# Designing a minibinder for a homing endonuclease

The target is the homing endonuclease LAGLIDADG domain-containing protein from Bacteria candidate phyla, possibly a single domain of it.

Target sequence: MGSQQNKDSFYAYVAGFLDGDGCIAIRFEKSKTCRLGFRARVRISFTQHKQKREVLDYLCKTIGSGVVSEYQHNNMAEYTIYDQVIIEQLLNGLEPYLIVKADHLSFAKKLIVLKRTGYSSDSLKEMHNLFKEIRSLNNYPKTILLDPVTTDNKGTRYSGT

Starting binder: DDDDFDENDENYTELSKLGEAFISFINAYYGGLIDYTEEEFMEIYDKALEEFDKQLEEEKAKQ

A model of the two together, with the target as the first chain:
Amino acid sequence: MGSQQNKDSFYAYVAGFLDGDGCIAIRFEKSKTCRLGFRARVRISFTQHKQKREVLDYLCKTIGSGVVSEYQHNNMAEYTIYDQVIIEQLLNGLEPYLIVKADHLSFAKKLIVLKRTGYSSDSLKEMHNLFKEIRSLNNYPKTILLDPVTTDNKGTRYSGT
Amino acid sequence: DDDDFDENDENYTELSKLGEAFISFINAYYGGLIDYTEEEFMEIYDKALEEFDKQLEEEKAKQ
């Protein structure tokens, strides 16, 4: 990406992809290289049917970080980004364009900032709270409020936060 | 994020074991591997967090 317009176009494309087929999550991971035995991390991932894997390979090559994997049981491919510096840069670029996952992005950025303060009882409690916020958004998407002309009391309802 | 390499096996082993158990418990609950109510989970979580905080303070006091 050579120009600012090209970077903005890339971020707008990625935001649309992330909103539709992506995920922002917090994970607590065992780590033998940390004296605490674990670390908290933001993860960003994108999924696609494995026949369309090429778009995930393109994202991986262009962003310059992460891994593309294939899953045999459901014929899906997944591109996952782990590097927290790259994730922060990506979230900053996506922020003006991300719509569905804007709240996820906000909580994820809070985790990255919180990690810089180190791990304490207080910060772990807050990290757990941020994890719960993102998990709730991922499991219980916000209800789209529409005029009732399209529902016949047979519609499925979701609880969301 | 630079990983800490303070590998005093005796001290690191205790704190890292507690940390691994703490995360395993959290992941098991949210992964559906243990069937606790939220109240049961949070009671155990709060107690584990208190013990974790005590261990962290003990490690700082040794420094």
């Amino acid at each position: 990406m050579g120009s600012q317009q090209n970077k903005d176009s890339f971020y707008a494309y990625v935001a649309g992809f992330l909103d539709g087929d992506g995920c922002i999550a917090i994970r607590f991971e065992k780590s033998k290289t940390c004296r605490l035995g674990f670390r908290a991390r933001v993860r960003i991932s994108f999924t696609q049917h494995k026949q369309k894997r090429e778009v995930l390979d393109y994202l991986c090559k262009t962003i310059g970080s992460g891994v593309v994997s294939e899953y045999q049981h459901n014929n899906m491919a997944e591109y996952t980004i782990y590097d927290q510096v790259i994730i922060e840069q990506l979230l900053n670029g996506l922020e003006p364009y991300l719509i569905v996952k804007a709240d996820h992005l906000s909580f994820a950025k809070k985790l990255i900032v919180l990690k810089r303060t180190g791990y304490s009882s207080d910060s772990l409690k807050e990290m757990h709270n941020l994890f719960k916020e993102i998990r709730s958004l991922n499991n219980y998407p916000k209800t789209i409020l529409l005029d009732p002309v399209t529902t016949d009391n047979k519609g499925t309802r979701y609880s969301g936060t | 994020d630079d990983d800490d390499f303070d590998e005093n096996d005796e001290n690191y082993t205790e704190l890292s074991k507690l940390g691994e158990a703490f995360i395993s418990f959290i992941n098991a609950y949210y992964g559906g591997l243990i069937d606790y109510t939220e109240e049961e989970f949070m009671e155990i979580y709060d107690k584990a967090l208190e013990e974790f905080d005590k261990q962290l303070e003990e490690e700082k006091a040794k420094q």

All structures and binding outcomes here are computational predictions, and none has been measured.

## The target's His128 helix and Leu36 loop

What happens when the starting binder takes E7Q, in its N-terminal loop, and Y30K, in helix 1?

Prediction: The variant is computed to be strongly unfavorable, with no reliable binding pose. Binder Glu7 has no lasting contact, whereas Tyr30 hydrogen-bonds to target His128 and Arg35's distant counterpart Arg135, and rests against Phe131 and Lys132. Lysine would trade that ring for a positive charge beside positive target residues, making Y30K the likelier cause.

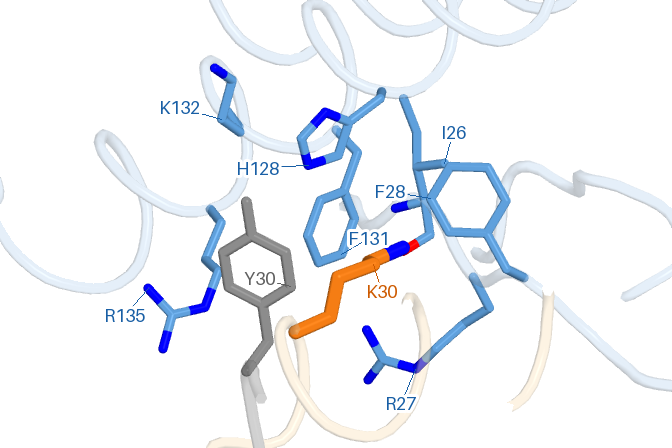
Y30K on the earlier pose near target His128, Phe131, Lys132 and Arg135, with the old side chain gray, the new one orange and target residues blue. Throughout, dashed lines are the polar contacts of just the one model drawn; the discussion ignores those that don't recur across predictions.

The starting binder remains the current lead. How does it respond to D3S in the loop and F41A in helix 2?

Prediction: This pair is computed to be strongly unfavorable. Binder position 3 makes no steady contact either way, but alanine gives up Phe41's contact with target His128. New hydrogen bonds, from binder Ser16 to the target's Arg35 backbone and from binder Tyr45 to His128, apparently cannot replace the ring.

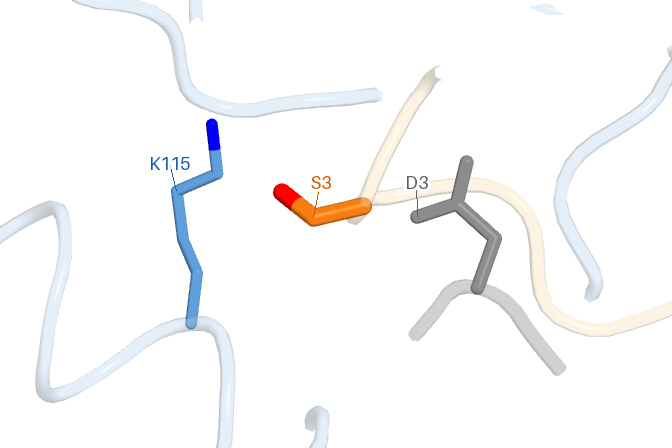
D3S, with the old binder laid onto the new pose, near target Lys115.

What does G19E, in helix 1, do by itself?

Prediction: It is computed to be highly unfavorable, and the complex cannot be modelled with confidence. Binder Gly19 just brushes target Leu36 and Phe38. Glycine probably lets the helix approach these hydrophobic residues closely, leaving little room for a long, charged side chain.

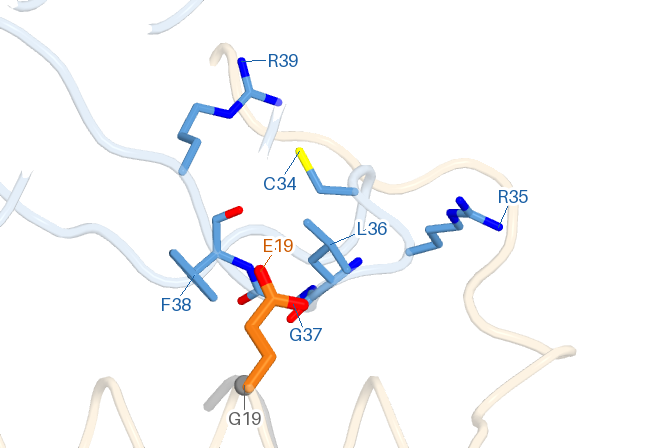
G19E on the earlier pose near target Leu36, Gly37 and Phe38.

What about S16E in helix 1 together with L49Q in helix 2?

Prediction: The computed effect is very unfavorable, and no dependable pose emerges. Binder Ser16 grazes target Arg35, Leu36 and Gly37, while Leu49 lies against target Leu124 and Lys125. A polar amide may suit that greasy surface poorly, though either substitution could contribute.

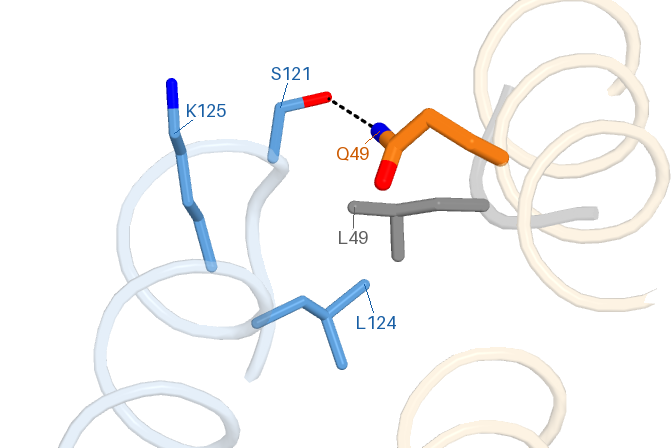
L49Q near target Ser121, Leu124 and Lys125.

## The target's strands and neighboring surface

How do D4R in the loop and I23M in helix 1 fare?

Prediction: Together they are computed to be unfavorable. Binder position 4 stays free of steady contacts. Met23 keeps isoleucine's contacts with target Phe28 and Phe38 and also reaches Lys30, but binder Asp53 loses target Ser121. Flexible methionine may fit the aromatic rings less snugly than branched isoleucine.

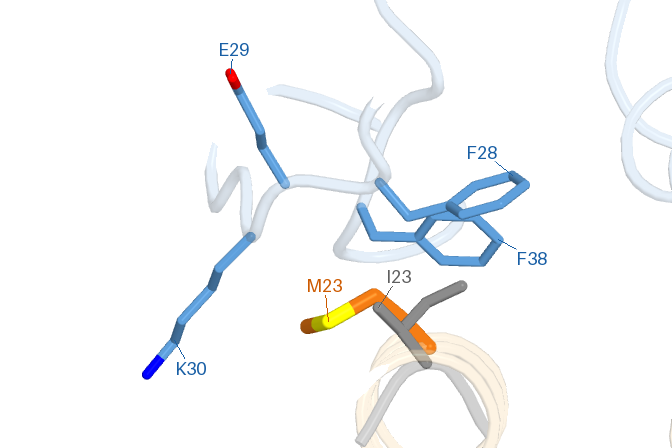
I23M near target Phe28, Lys30 and Phe38.

What follows from E20A alone, in helix 1?

Prediction: The substitution is computed to be unfavorable. Binder Glu20 rests against target Lys30 and Gly37, whereas alanine only skims these and Leu36. Binder Tyr45 gains a hydrogen bond to target His128, but the lost reach at position 20 seems to matter more.

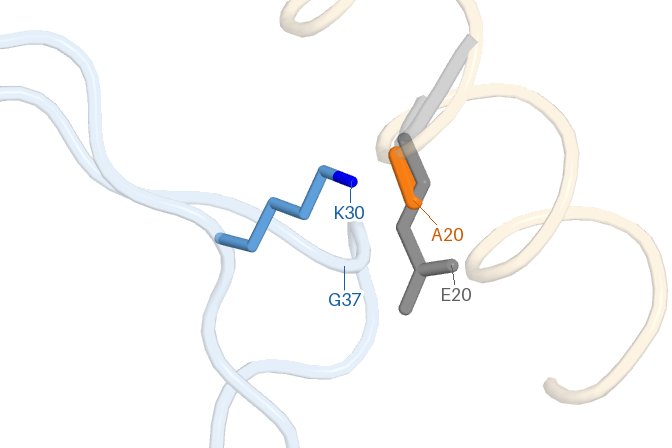
E20A near target Lys30 and Gly37.

How does the current lead respond to G19V in helix 1 and L56W in helix 2?

Prediction: A strongly unfavorable effect is computed, with no trustworthy pose. Binder Leu56 contacts target Ser120, where tryptophan would add considerable bulk. Valine is hydrophobic enough for target Leu36 and Phe38, so if position 19 is responsible, as it is with glutamate, size is the likely problem.

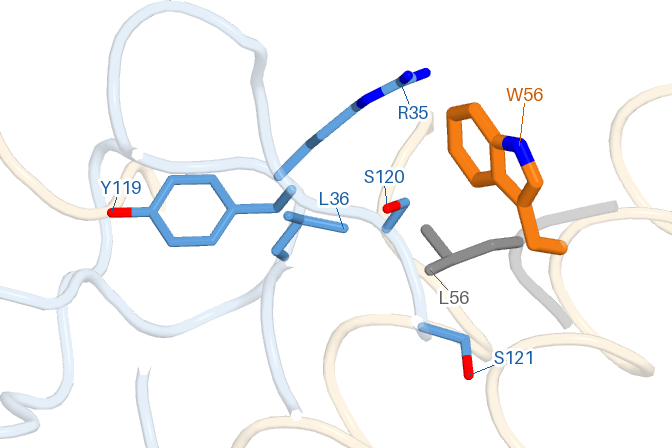
L56W on the earlier pose near target Leu36, Tyr119, Ser120 and Ser121.

What do L15K in helix 1 and Y45Q in helix 2 bring?

Prediction: The variant is computed to be very unfavorable, and its placement becomes uncertain. Binder Leu15 lightly touches target Arg35 and Leu36, and Tyr45 leans on target His128. Lysine could repel the arginine, and glutamine offers less nonpolar surface to the histidine. The two effects cannot be separated.

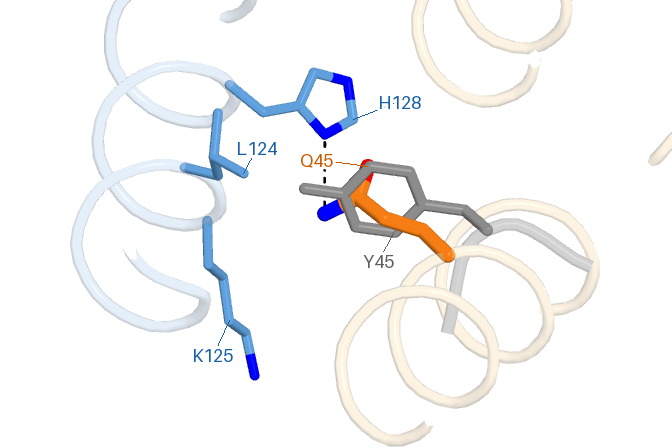
Y45Q near target Leu124, Lys125 and His128.

What comes of D4E in the loop with F52Y in helix 2?

Prediction: This combination is computed to be unfavorable. Binder Glu4 now grazes target Arg39, and binder Ser16 hydrogen-bonds to the target's Arg35 backbone. Phe52 contacts target Leu36, Phe38 and Leu124, but tyrosine loses Phe38. Its hydroxyl may be awkward in this hydrophobic patch.

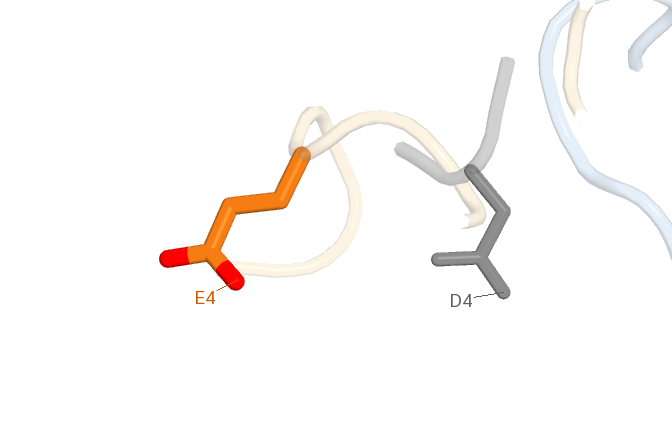
D4E, with the old binder laid onto the new pose and no target residue close enough to draw.

And D4V on its own?

Prediction: It is computed to be about neutral, so the current lead stays. Unlike aspartate, binder Val4 brushes target Thr33. Binder Asp3 also meets target Arg39, and Ser16 bonds to the target's Arg35 backbone, without evident benefit. This tolerance suggests that I23M and F52Y, more than their partners at position 4, explain those earlier losses.

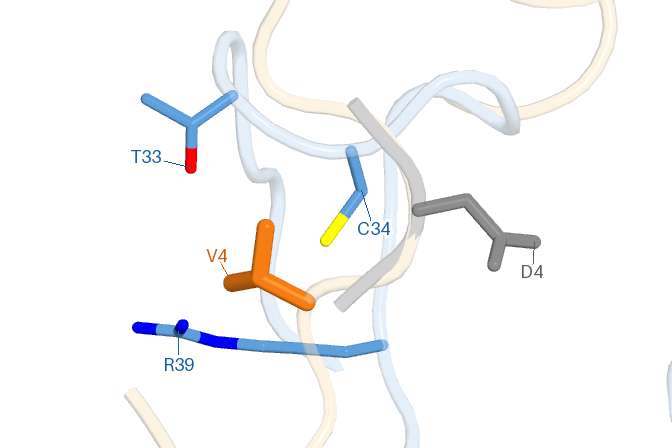
D4V, with the old binder laid onto the new pose, near target Thr33, Cys34 and Arg39.

What happens with E20L in helix 1 and F52V in helix 2?

Prediction: The pair is computed to be favorable, and this variant becomes the current lead. Binder Leu20 keeps the contact with target Lys30, while Val52 only grazes target Leu36 and Leu124. The pose shifts: binder Asp4 forms a salt bridge with target Lys30, and binder Phe5 settles against target Ser31 and Lys32.

Leucine retains the reach that alanine lacks, and a smaller residue at 52 may allow the binder to reseat. Neither substitution can be credited alone.

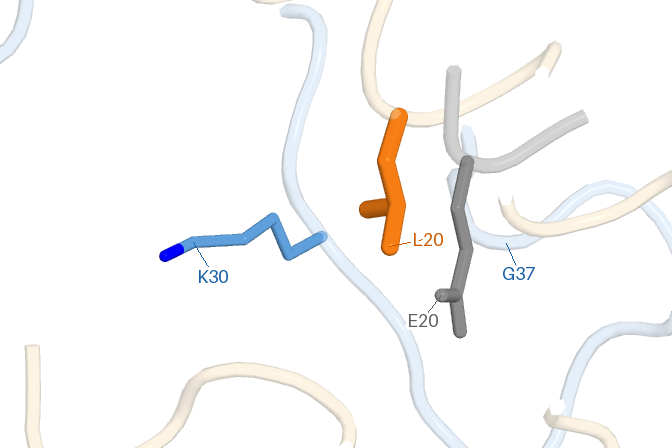
E20L near target Lys30 and Gly37.

## The binder's two helices

With E20L and F52V carried forward, what do Y45G and L49K do in helix 2?

Prediction: They are computed to be strongly unfavorable, leaving no credible pose. In the current lead, Tyr45 both touches and hydrogen-bonds to target His128, and Leu49 spans target Ser121, Leu124 and Lys125. Glycine removes a side chain and may loosen the helix, while lysine would put like charge beside target Lys125.

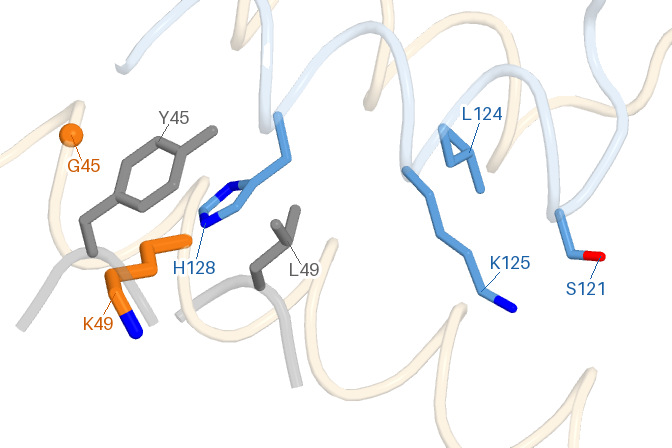
L49K and Y45G near target Ser121, Leu124, Lys125 and His128.

How does N27L in helix 1 fare with L49N in helix 2?

Prediction: The computed result is highly unfavorable, and the binder finds no settled position. Binder Asn27, which hydrogen-bonds to the target's Phe28 backbone in the starting design, only brushes that residue in the current lead. Leucine lacks its amide, while the short, polar Asn49 would cover target Leu124 poorly. Either could be responsible.

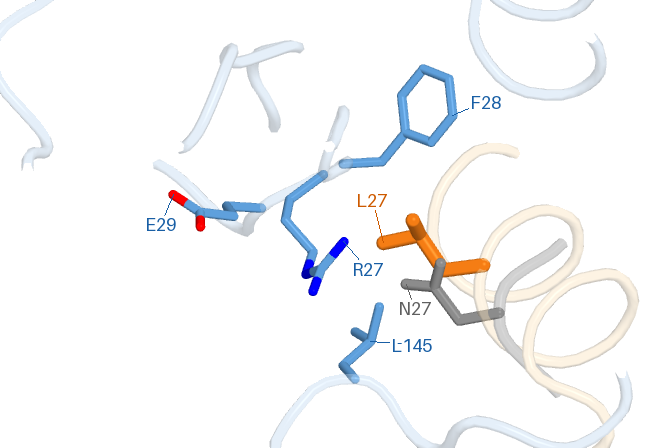
N27L on the earlier pose near target Arg27, Phe28, Glu29 and Leu145.

What does N27I do alone?

Prediction: It is computed to be strongly unfavorable, again without a reliable pose. Binder Asn27's faint contact with target Phe28 does not explain so large an effect. A bulky hydrophobic side chain may crowd the target's strand or cover its polar backbone, which would fit the leucine variant too.

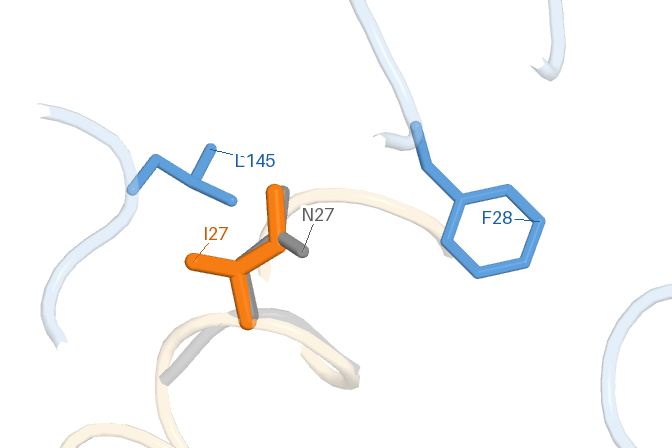
N27I on the earlier pose near target Phe28 and Leu145.

What about L56F, late in helix 2?

Prediction: The effect is computed to be essentially neutral, and the substitution is not kept. Binder Leu56 skims target Tyr119 and Ser120, and phenylalanine meets both more fully. Added contact at this edge thus brings no clear predicted gain.

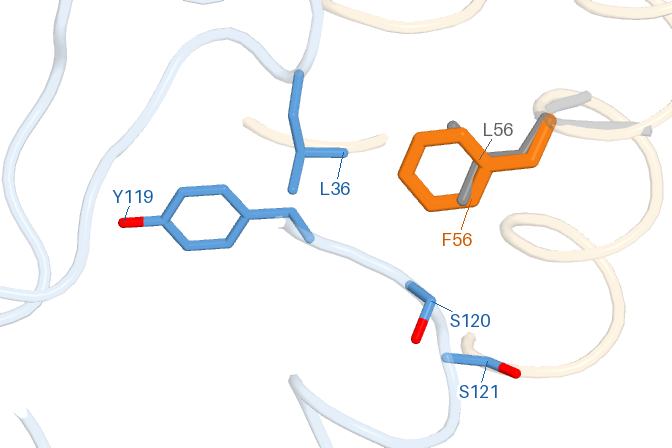
L56F near target Leu36, Tyr119, Ser120 and Ser121.

How do L33N, in the loop between the helices, and L49G, in helix 2, turn out?

Prediction: This variant is computed to be very unfavorable, with its pose unresolved. Binder Leu33 has no steady target contact, though it could support the fold. Glycine strips away the side chain that meets target Ser121, Leu124 and Lys125. Every replacement of Leu49 accompanies a large loss, which suggests that leucine matters, although each comes with a second substitution.

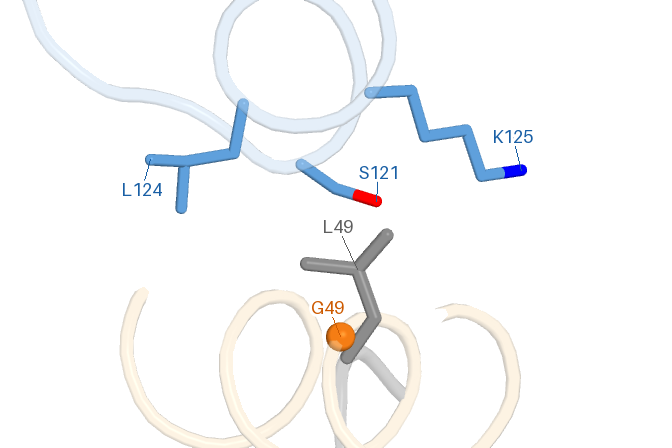
L49G on the earlier pose near target Ser121, Leu124 and Lys125.

What results from S16E and G31N, both in helix 1?

Prediction: The pair is computed to be unfavorable. Binder position 31 makes no lasting contact before or after. Where serine only grazes the target's loop, Glu16 contacts Gly37 and forms a salt bridge with Lys32, and binder Ile26 gains target Phe28.

However, binder Asp4 loses its salt bridge to target Lys30, and binder Asn11 loses both its hydrogen bond to the target's Lys32 backbone and its contact with Cys34. Glu16 may displace the binder's loop, though G31N could also play a part.

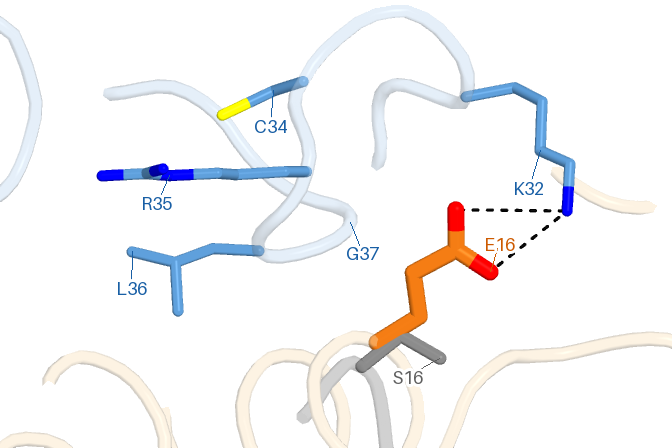
S16E near target Lys32, Arg35, Leu36 and Gly37.

What does Y45L do by itself, in helix 2?

Prediction: It is computed to be favorable, and the variant becomes the current lead. Binder Leu45 gives up tyrosine's hydrogen bond to target His128 but still rests against it. Binder Met42 now joins it there, Ile26 meets target Phe28, and Glu38 forms a salt bridge with target Lys132, while Asn11 loses target Cys34.

Leucine probably lets helix 2 sit closer while preserving nonpolar surface that glutamine and glycine would not supply.

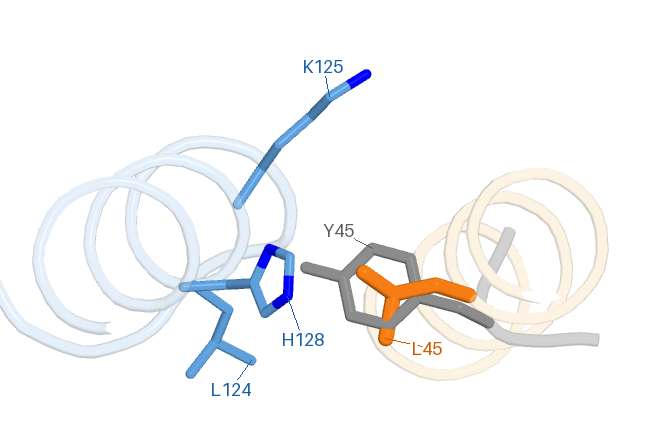
Y45L near target Leu124, Lys125 and His128.

## The whole interface

The best design overall carries E20L, Y45L and F52V. It is computed to be favorable relative to the start, and its interface is predicted with confidence.

Final binder: DDDDFDENDENYTELSKLGLAFISFINAYYGGLIDYTEEEFMEILDKALEEVDKQLEEEKAKQ

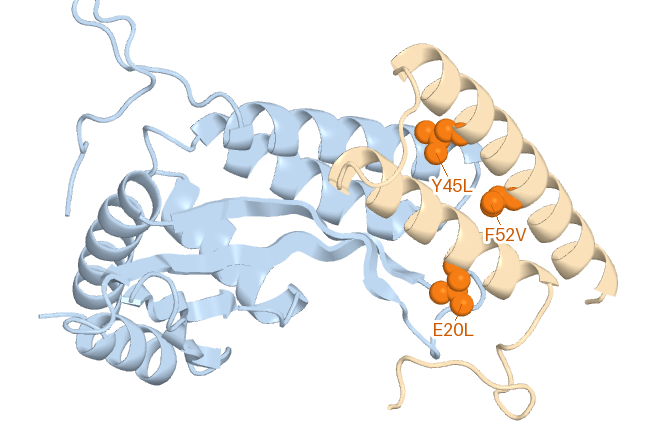
The final complex, with the target pale blue, the binder pale orange and side chains that differ from the start shown as orange spheres.

The predictions favor a largely hydrophobic cover for the target's helix. Binder Tyr30, Phe41, Met42 and Leu45 surround target His128, with Tyr30 supplying hydrogen bonds, and Leu49 lies over target Leu124. Rings appear useful at binder positions 30 and 41, and leucine at 45 and 49.

Along the target's strands, they favor binder Ile23 against Phe28 and Phe38, and a side chain at 20 long enough to reach Lys30. Leucine there works in combination with valine at 52. Acidic residues complete the modelled rim: binder Asp4, Asp9, Glu38, Asp46 and Glu59 pair with target Lys30, Lys32, Lys132, Lys125 and Arg35, respectively.

The predictions argue against enlarging binder Gly19, putting bulky hydrophobic residues at 27, or trimming position 20 to alanine. From paired substitutions, they also caution against lysine at 15, 30 or 49, tyrosine at 52, and polar residues or glycine at 45 and 49. An added contact or salt bridge is not enough in itself, and appears to help only when the rest of the binder stays well seated.